The target, an Fe–S cluster biogenesis protein from Trichococcus (possibly one domain of it), has the sequence: MKLTFTENAISRLGKLGMTEDLSLFMSSIYGCGGPDGSMFTIRAFDTDNPAYNTILDTNLGAVKAVKDNLVQLDDDNTIDFNDSTFSFVLKSDRGLLNPNMPYENMKLKANK

The starting design is a 66-residue minibinder: SMADMEPIRIRVTVPGNDVEEAERRLVEILRRIKAAGYRYMVQSIEYEENDKGDLVTNAGVLIRRQ

In silico complex, binder last:
Amino acid sequence: MKLTFTENAISRLGKLGMTEDLSLFMSSIYGCGGPDGSMFTIRAFDTDNPAYNTILDTNLGAVKAVKDNLVQLDDDNTIDFNDSTFSFVLKSDRGLLNPNMPYENMKLKANK
Amino acid sequence: SMADMEPIRIRVTVPGNDVEEAERRLVEILRRIKAAGYRYMVQSIEYEENDKGDLVTNAGVLIRRQ
């Protein structure tokens, strides 16, 4: 299983200050408002979350994840940023997984 | 498409570090937006602390009238 960030995604994460302590988290509360709207989100600084039990090696280094949620990914996965919609995009070798991938910056007091 | 959606910001402030209460209040606001005839999509969530030590949750949300 492989996860790659595009150059545009890396640039956007940099502008957001989300450059370290990255994780992929399955969230059900902030999706498109549909029932059972669980979807992957990109988190930064979610340091003490005990749910993380594996890592993905990426071109941004190790990304924390929840092993049981990785069944929702394919063999080759890509996180891109779409400038037209201002949203992260999760793709795979099989197609589009999420056209609007939310992000969560968990850095409390980091930039007071 | 998302290109036709208007960005709004929702700020929820709760005493202490009560993330569950903050999320409950955010979900209720989103339900009211939907009930008012809007489609919404949560784009971002950022947490911060104000001078009183309250948890402030900032949500970036895209909306469009149905």
């Amino acid at each position: 299983m492989k996860l790659t960030f595009t150059e545009n995604a890396i640039s956007r994460l940099g502008k957001l200050g989300m450059t370290e302590d990255l994780s992929l988290f399955m969230s059900s509360i902030y999706g498109c408002g549909g029932p059972d709207g669980s979807m992957f989100t990109i988190r930064a600084f979610d340091t003490d979350n005990p749910a993380y039990n594996t890592i993905l090696d990426t071109n941004l280094g190790a990304v924390k994840a929840v092993k049981d949620n990785l069944v929702q990914l394919d063999d080759d996965n890509t996180i891109d940023f779409n400038d037209s919609t201002f949203s992260f995009v999760l793709k795979s070798d099989r197609g589009l997984l999420n056209p609007n991938m939310p992000y969560e910056n968990m850095k409390l007091k980091a930039n007071k | 498409s998302m290109a036709d959606m208007e960005p709004i910001r929702i700020r929820v402030t709760v005493p202490g570090n009560d993330v569950e209460e903050a999320e409950r209040r955010l979900v209720e606001i989103l339900r009211r937006i939907k009930a008012a005839g809007y489609r919404y999509m949560v784009q971002s969530i950022e947490y911060e602390e104000n001078d009183k030590g309250d948890l402030v949750t900032n949500a970036g949300v895209l909306i469009r009238r149905q």

The site comprises the target's I29–G34 loop, its strand residues R43 and F86, and its N100–N111 segment, in which Y103–N105 form a strand. All structures and effects on binding are computed predictions, not measurements. Each design is built from, and compared with, the best so far, called the reference. The starting reference has no reliably placed binding mode.

The first design, A3L+I45T, changes a loop alanine and an isoleucine in the binder's second strand, neither with a defined partner. Its predicted affinity goes down. Placement stays uncertain, so no contact explains the loss.

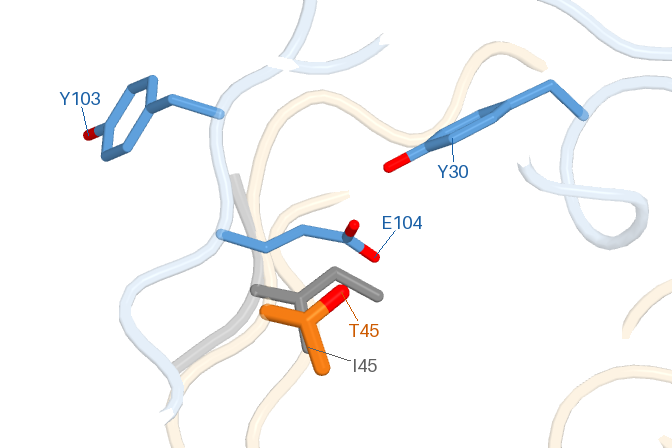
I45T near target Y30, Y103 and E104, with the old side chain gray, the new one orange and target residues blue. Each close-up shows one of several predicted models, with close polar atoms joined by dashes; the text follows the consensus of the predictions, so the two can differ.

I45R puts a positive charge at the same strand position. Introduced into this binder, it is predicted to impair binding. No clear pose emerges, though isoleucine may simply suit the strand better.

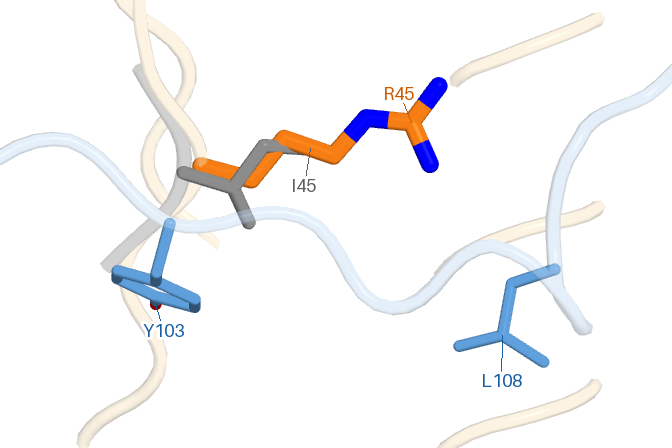
I45R near target Y103 and L108, with the old binder laid onto the new pose.

M41Q+I45K makes two hydrophobic residues of that strand polar. The computed outcome against the reference is a loss. The pose remains unresolved and the edits cannot be separated, but every polar replacement of I45 has accompanied a decline.

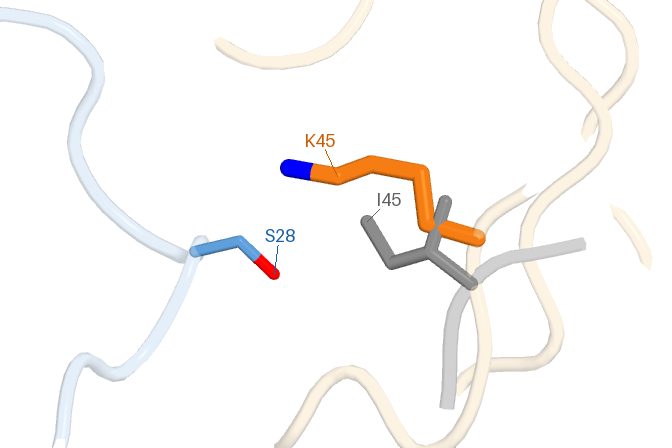
I45K near target S28, with the old binder laid onto the new pose.

E23R reverses a charge in the first helix, where the glutamate has no assignable contact. Predicted binding is far stronger, and this design becomes the reference. The binder now docks with its second strand hydrogen-bonded to the target backbone. R23 forms a salt bridge with target E104, which plausibly outweighs repulsion from the target's nearby R43.

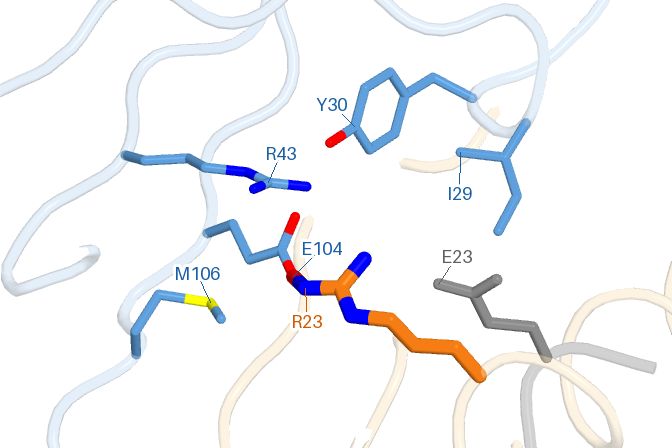
E23R with target I29, Y30, R43, E104 and M106.

R23H+E48V replaces that arginine and a strand glutamate resting against target K109. Modelled affinity falls sharply. The binder is no longer reliably placed; histidine, shorter and mostly neutral, probably cannot keep the salt bridge, although E48V may contribute.

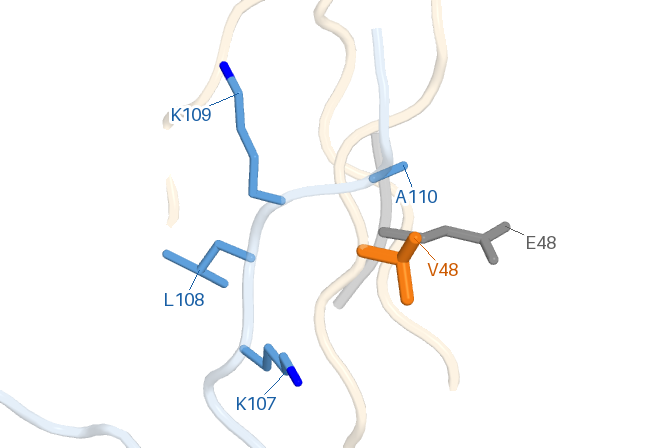
E48V beside target K107–A110.

Y47L replaces a strand tyrosine that hydrogen-bonds to target E104, lies against E104 and M106, and pairs with the K109 backbone. It has no appreciable predicted effect, and the reference stands. Leucine contacts target M106 and L108 and makes backbone bonds with N105 and K109, apparently an even exchange.

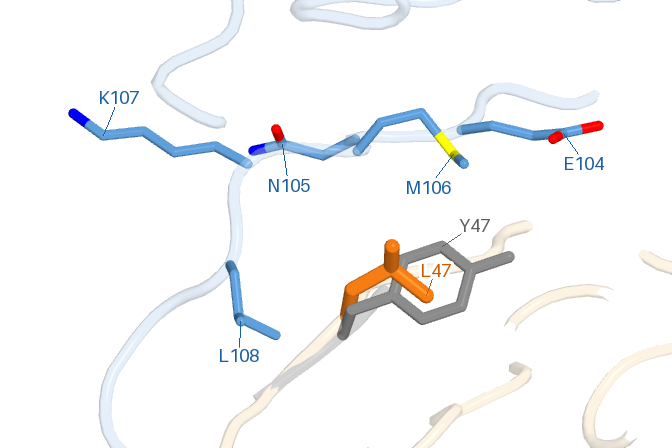
Y47L beside target E104–L108.

Q43W+S44V alters two strand residues that meet target Y103, the glutamine through its backbone and the serine by packing. The computed outcome is a large loss. No dependable pose remains; added bulk may crowd the paired strands, but neither edit is isolated.

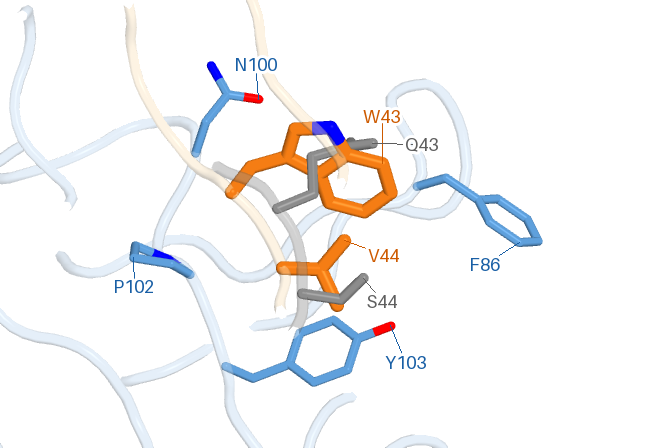
Q43W+S44V with target F86, N100, P102 and Y103.

L30I+Q43H changes the same glutamine and a helix leucine that grazes target I29. Predicted binding is weaker. Isoleucine sits more closely against I29 and histidine retains the backbone bond to Y103, so the contacts leave the decline unexplained.

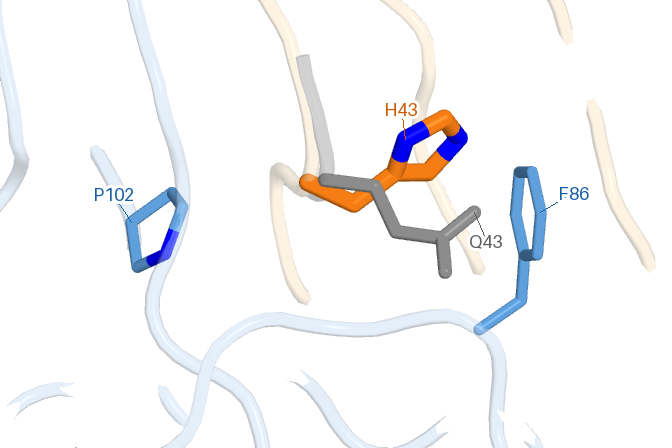
Q43H near target F86 and P102.

E46D shortens a strand glutamate lying against target Y103. Expected affinity drops. Aspartate only brushes target N105, and since the charge is unchanged, lost reach toward the aromatic ring is a likely cause.

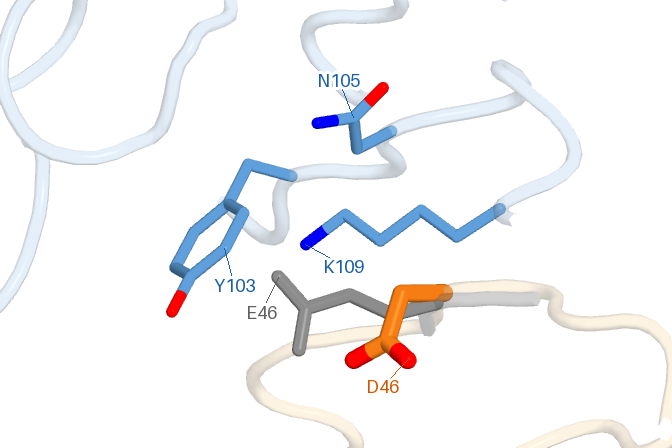
E46D with target Y103, N105 and K109.

R23P places proline in the helix, at the residue bridging to target E104. The edit is predicted to impair binding severely. Proline finds no steady partner, and binder V42, E46 and Y47 lose interactions with target Y30, Y103 and E104, respectively. Removing the charge, and perhaps distorting the helix, seems to loosen the wider interface.

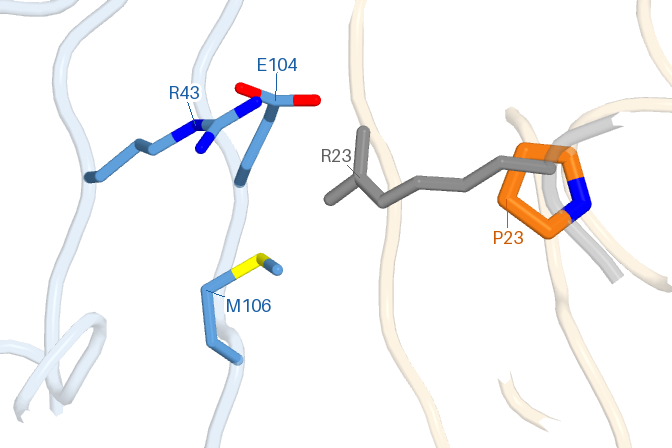
R23P with target R43, E104 and M106.

Y47I puts a β-branched residue in place of the tyrosine that contacts target E104, M106 and K109. Against the reference, the modelled result is a loss. Isoleucine makes the same backbone bonds as leucine and touches M106, but target L108 is met by binder L55 instead. Binder V42 loses its bond to target Y30, and E48 its contact with K109, suggesting that the branched shape shifts the strand.

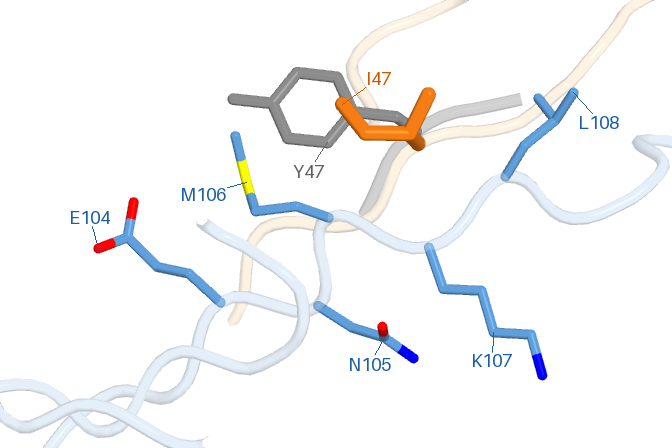
Y47I beside target E104–L108.

E48L removes the charge from the glutamate resting on target K109. Predicted binding is much weaker. Leucine still touches K109 and also reaches target N111, so the missing ingredient may be electrostatic attraction to the lysine, although no salt bridge is modelled there.

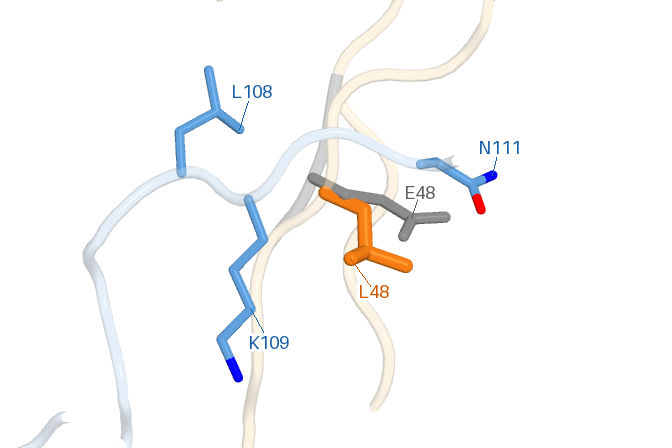
E48L with target L108, K109 and N111.

E46V+Y47L replaces the neighbouring residues that lie against target Y103 and against E104 and M106. Computed affinity is far lower, and the pose becomes uncertain. Because Y47L alone is tolerated, E46V is the likelier cause; like aspartate, valine may be too short to cover Y103.

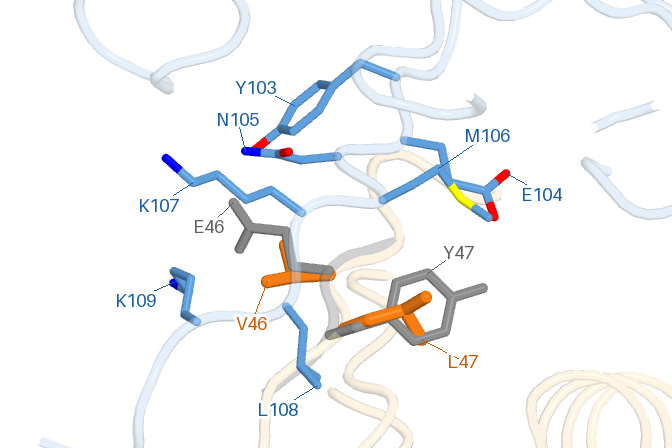
E46V+Y47L beside target Y103–K109, with the variant laid onto the earlier design's pose.

E20K+Y47L reverses a helix charge with no steady target partner and again replaces the tyrosine bonded to target E104. The pair is predicted to improve binding, and both edits join E23R in the reference. L47 contacts target M106 and L108 and bonds to the N105 and K109 backbones, while binder E48 leaves K109. As Y47L alone is neutral, the gain appears to need E20K. K20 makes no lasting contact, so a longer-range charge effect is only a conjecture.

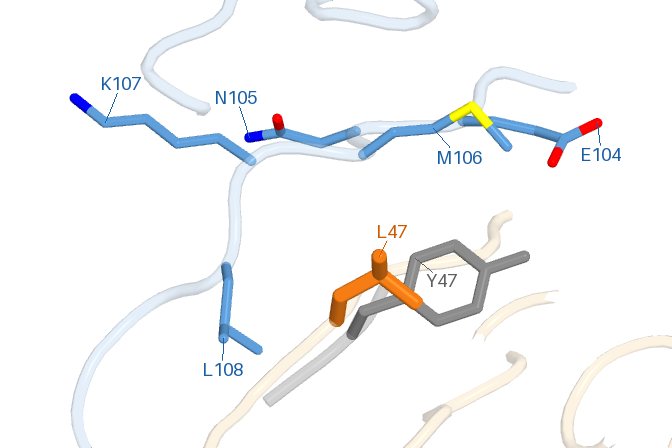
Y47L, made together with E20K, beside target E104–L108.

Y40R+M41L changes the early part of the second strand, where Y40 lies across target Y30–C32 and hydrogen-bonds to the I29 and C32 backbones, and M41 touches target N100. The predicted outcome is a heavy loss. The binder has no settled placement, possibly because arginine cannot mimic a ring lying on the loop, though M41L may share the responsibility.

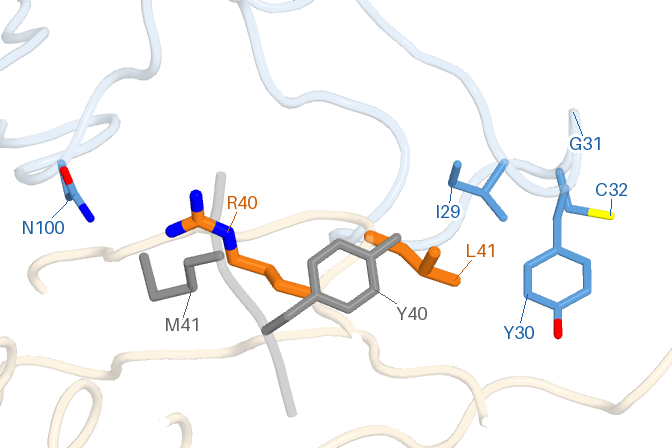
Y40R+M41L with target I29–C32 and N100.

R39P+S44N replaces strand residues that rest on target G33 and Y103, respectively. Modelled binding is far weaker. N44 still meets Y103, but P39 has no stable partner, and binder M2 and D51 lose their contacts with target N100 and N111. New contacts from binder R23, K34 and Y40 to target M106, S28 and I29 suggest a shifted pose. Proline may disturb the strand, but its effect is not isolated.

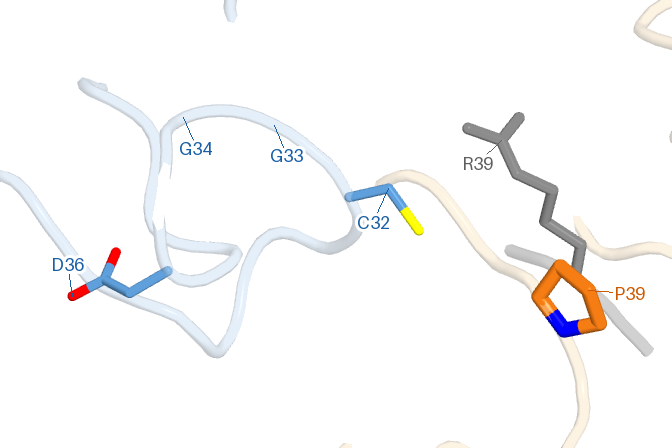
R39P with target C32, G33, G34 and D36.

L30K+L55D puts charges in place of leucines in the first helix and third strand, which lightly touch target I29 and L108. Predicted affinity drops steeply, with no trustworthy pose. Either leucine may matter more to the binder's own hydrophobic packing than its slight target contact implies.

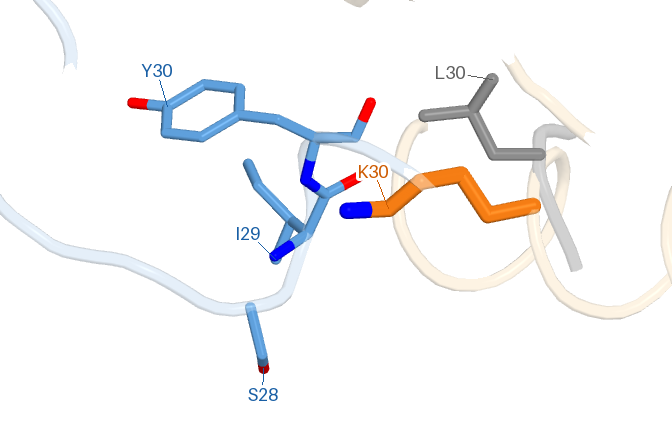
L30K near target S28–Y30, with the variant laid onto the earlier design's pose.

V42W+Q43F enlarges two strand residues: V42 rests on target Y30 and pairs with its backbone, while Q43 pairs with the Y103 backbone. Together the edits are predicted to impair binding greatly. The docking becomes ambiguous, perhaps because one or both rings obstruct the close approach that backbone pairing requires.

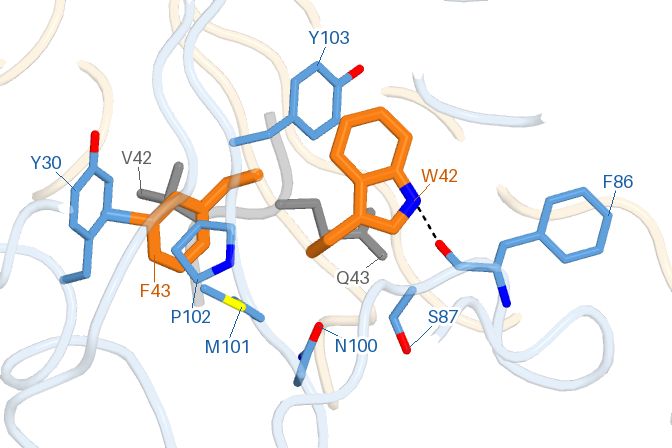
V42W+Q43F with target Y30, F86 and N100–Y103.

The best design overall is E20K+E23R+Y47L, with a confidently modelled interface and far better predicted binding than the start: SMADMEPIRIRVTVPGNDVKEARRRLVEILRRIKAAGYRYMVQSIELEENDKGDLVTNAGVLIRRQ

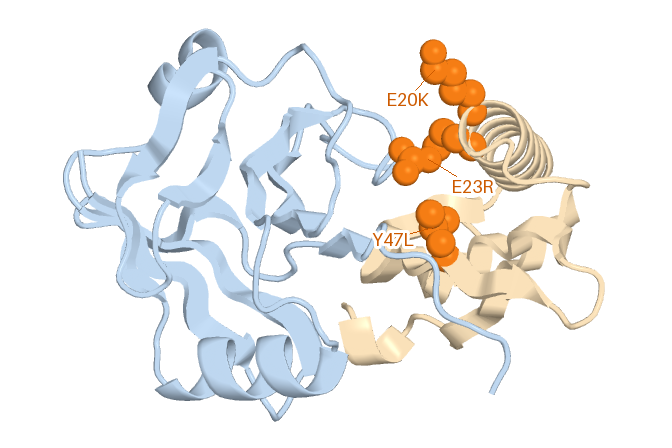
The final complex, with the target pale blue, the binder pale orange and the side chains that differ from the start as orange spheres.

The predictions favor a binder whose strand pairs with two parts of the target backbone: Y40 and V42 with target C32 and Y30, and Q43, I45, L47 and E49 with the stretch from Y103 to N111. The clearest side-chain preference is for arginine at binder position 23, within reach of target E104. Along the strand, they favor glutamate at 46, against Y103, and at 48, near K109. Position 47 accepts tyrosine or leucine against M106, and does best as leucine combined with lysine at 20.

Less direct evidence, mostly from paired edits, supports keeping an aromatic ring at binder position 40, isoleucine at 45 and leucines at 30 and 55. The predictions disfavor added bulk at 42–44, shorter side chains at 46, isoleucine at 47, hydrophobic residues at 48, and proline in the contacting helix or strand.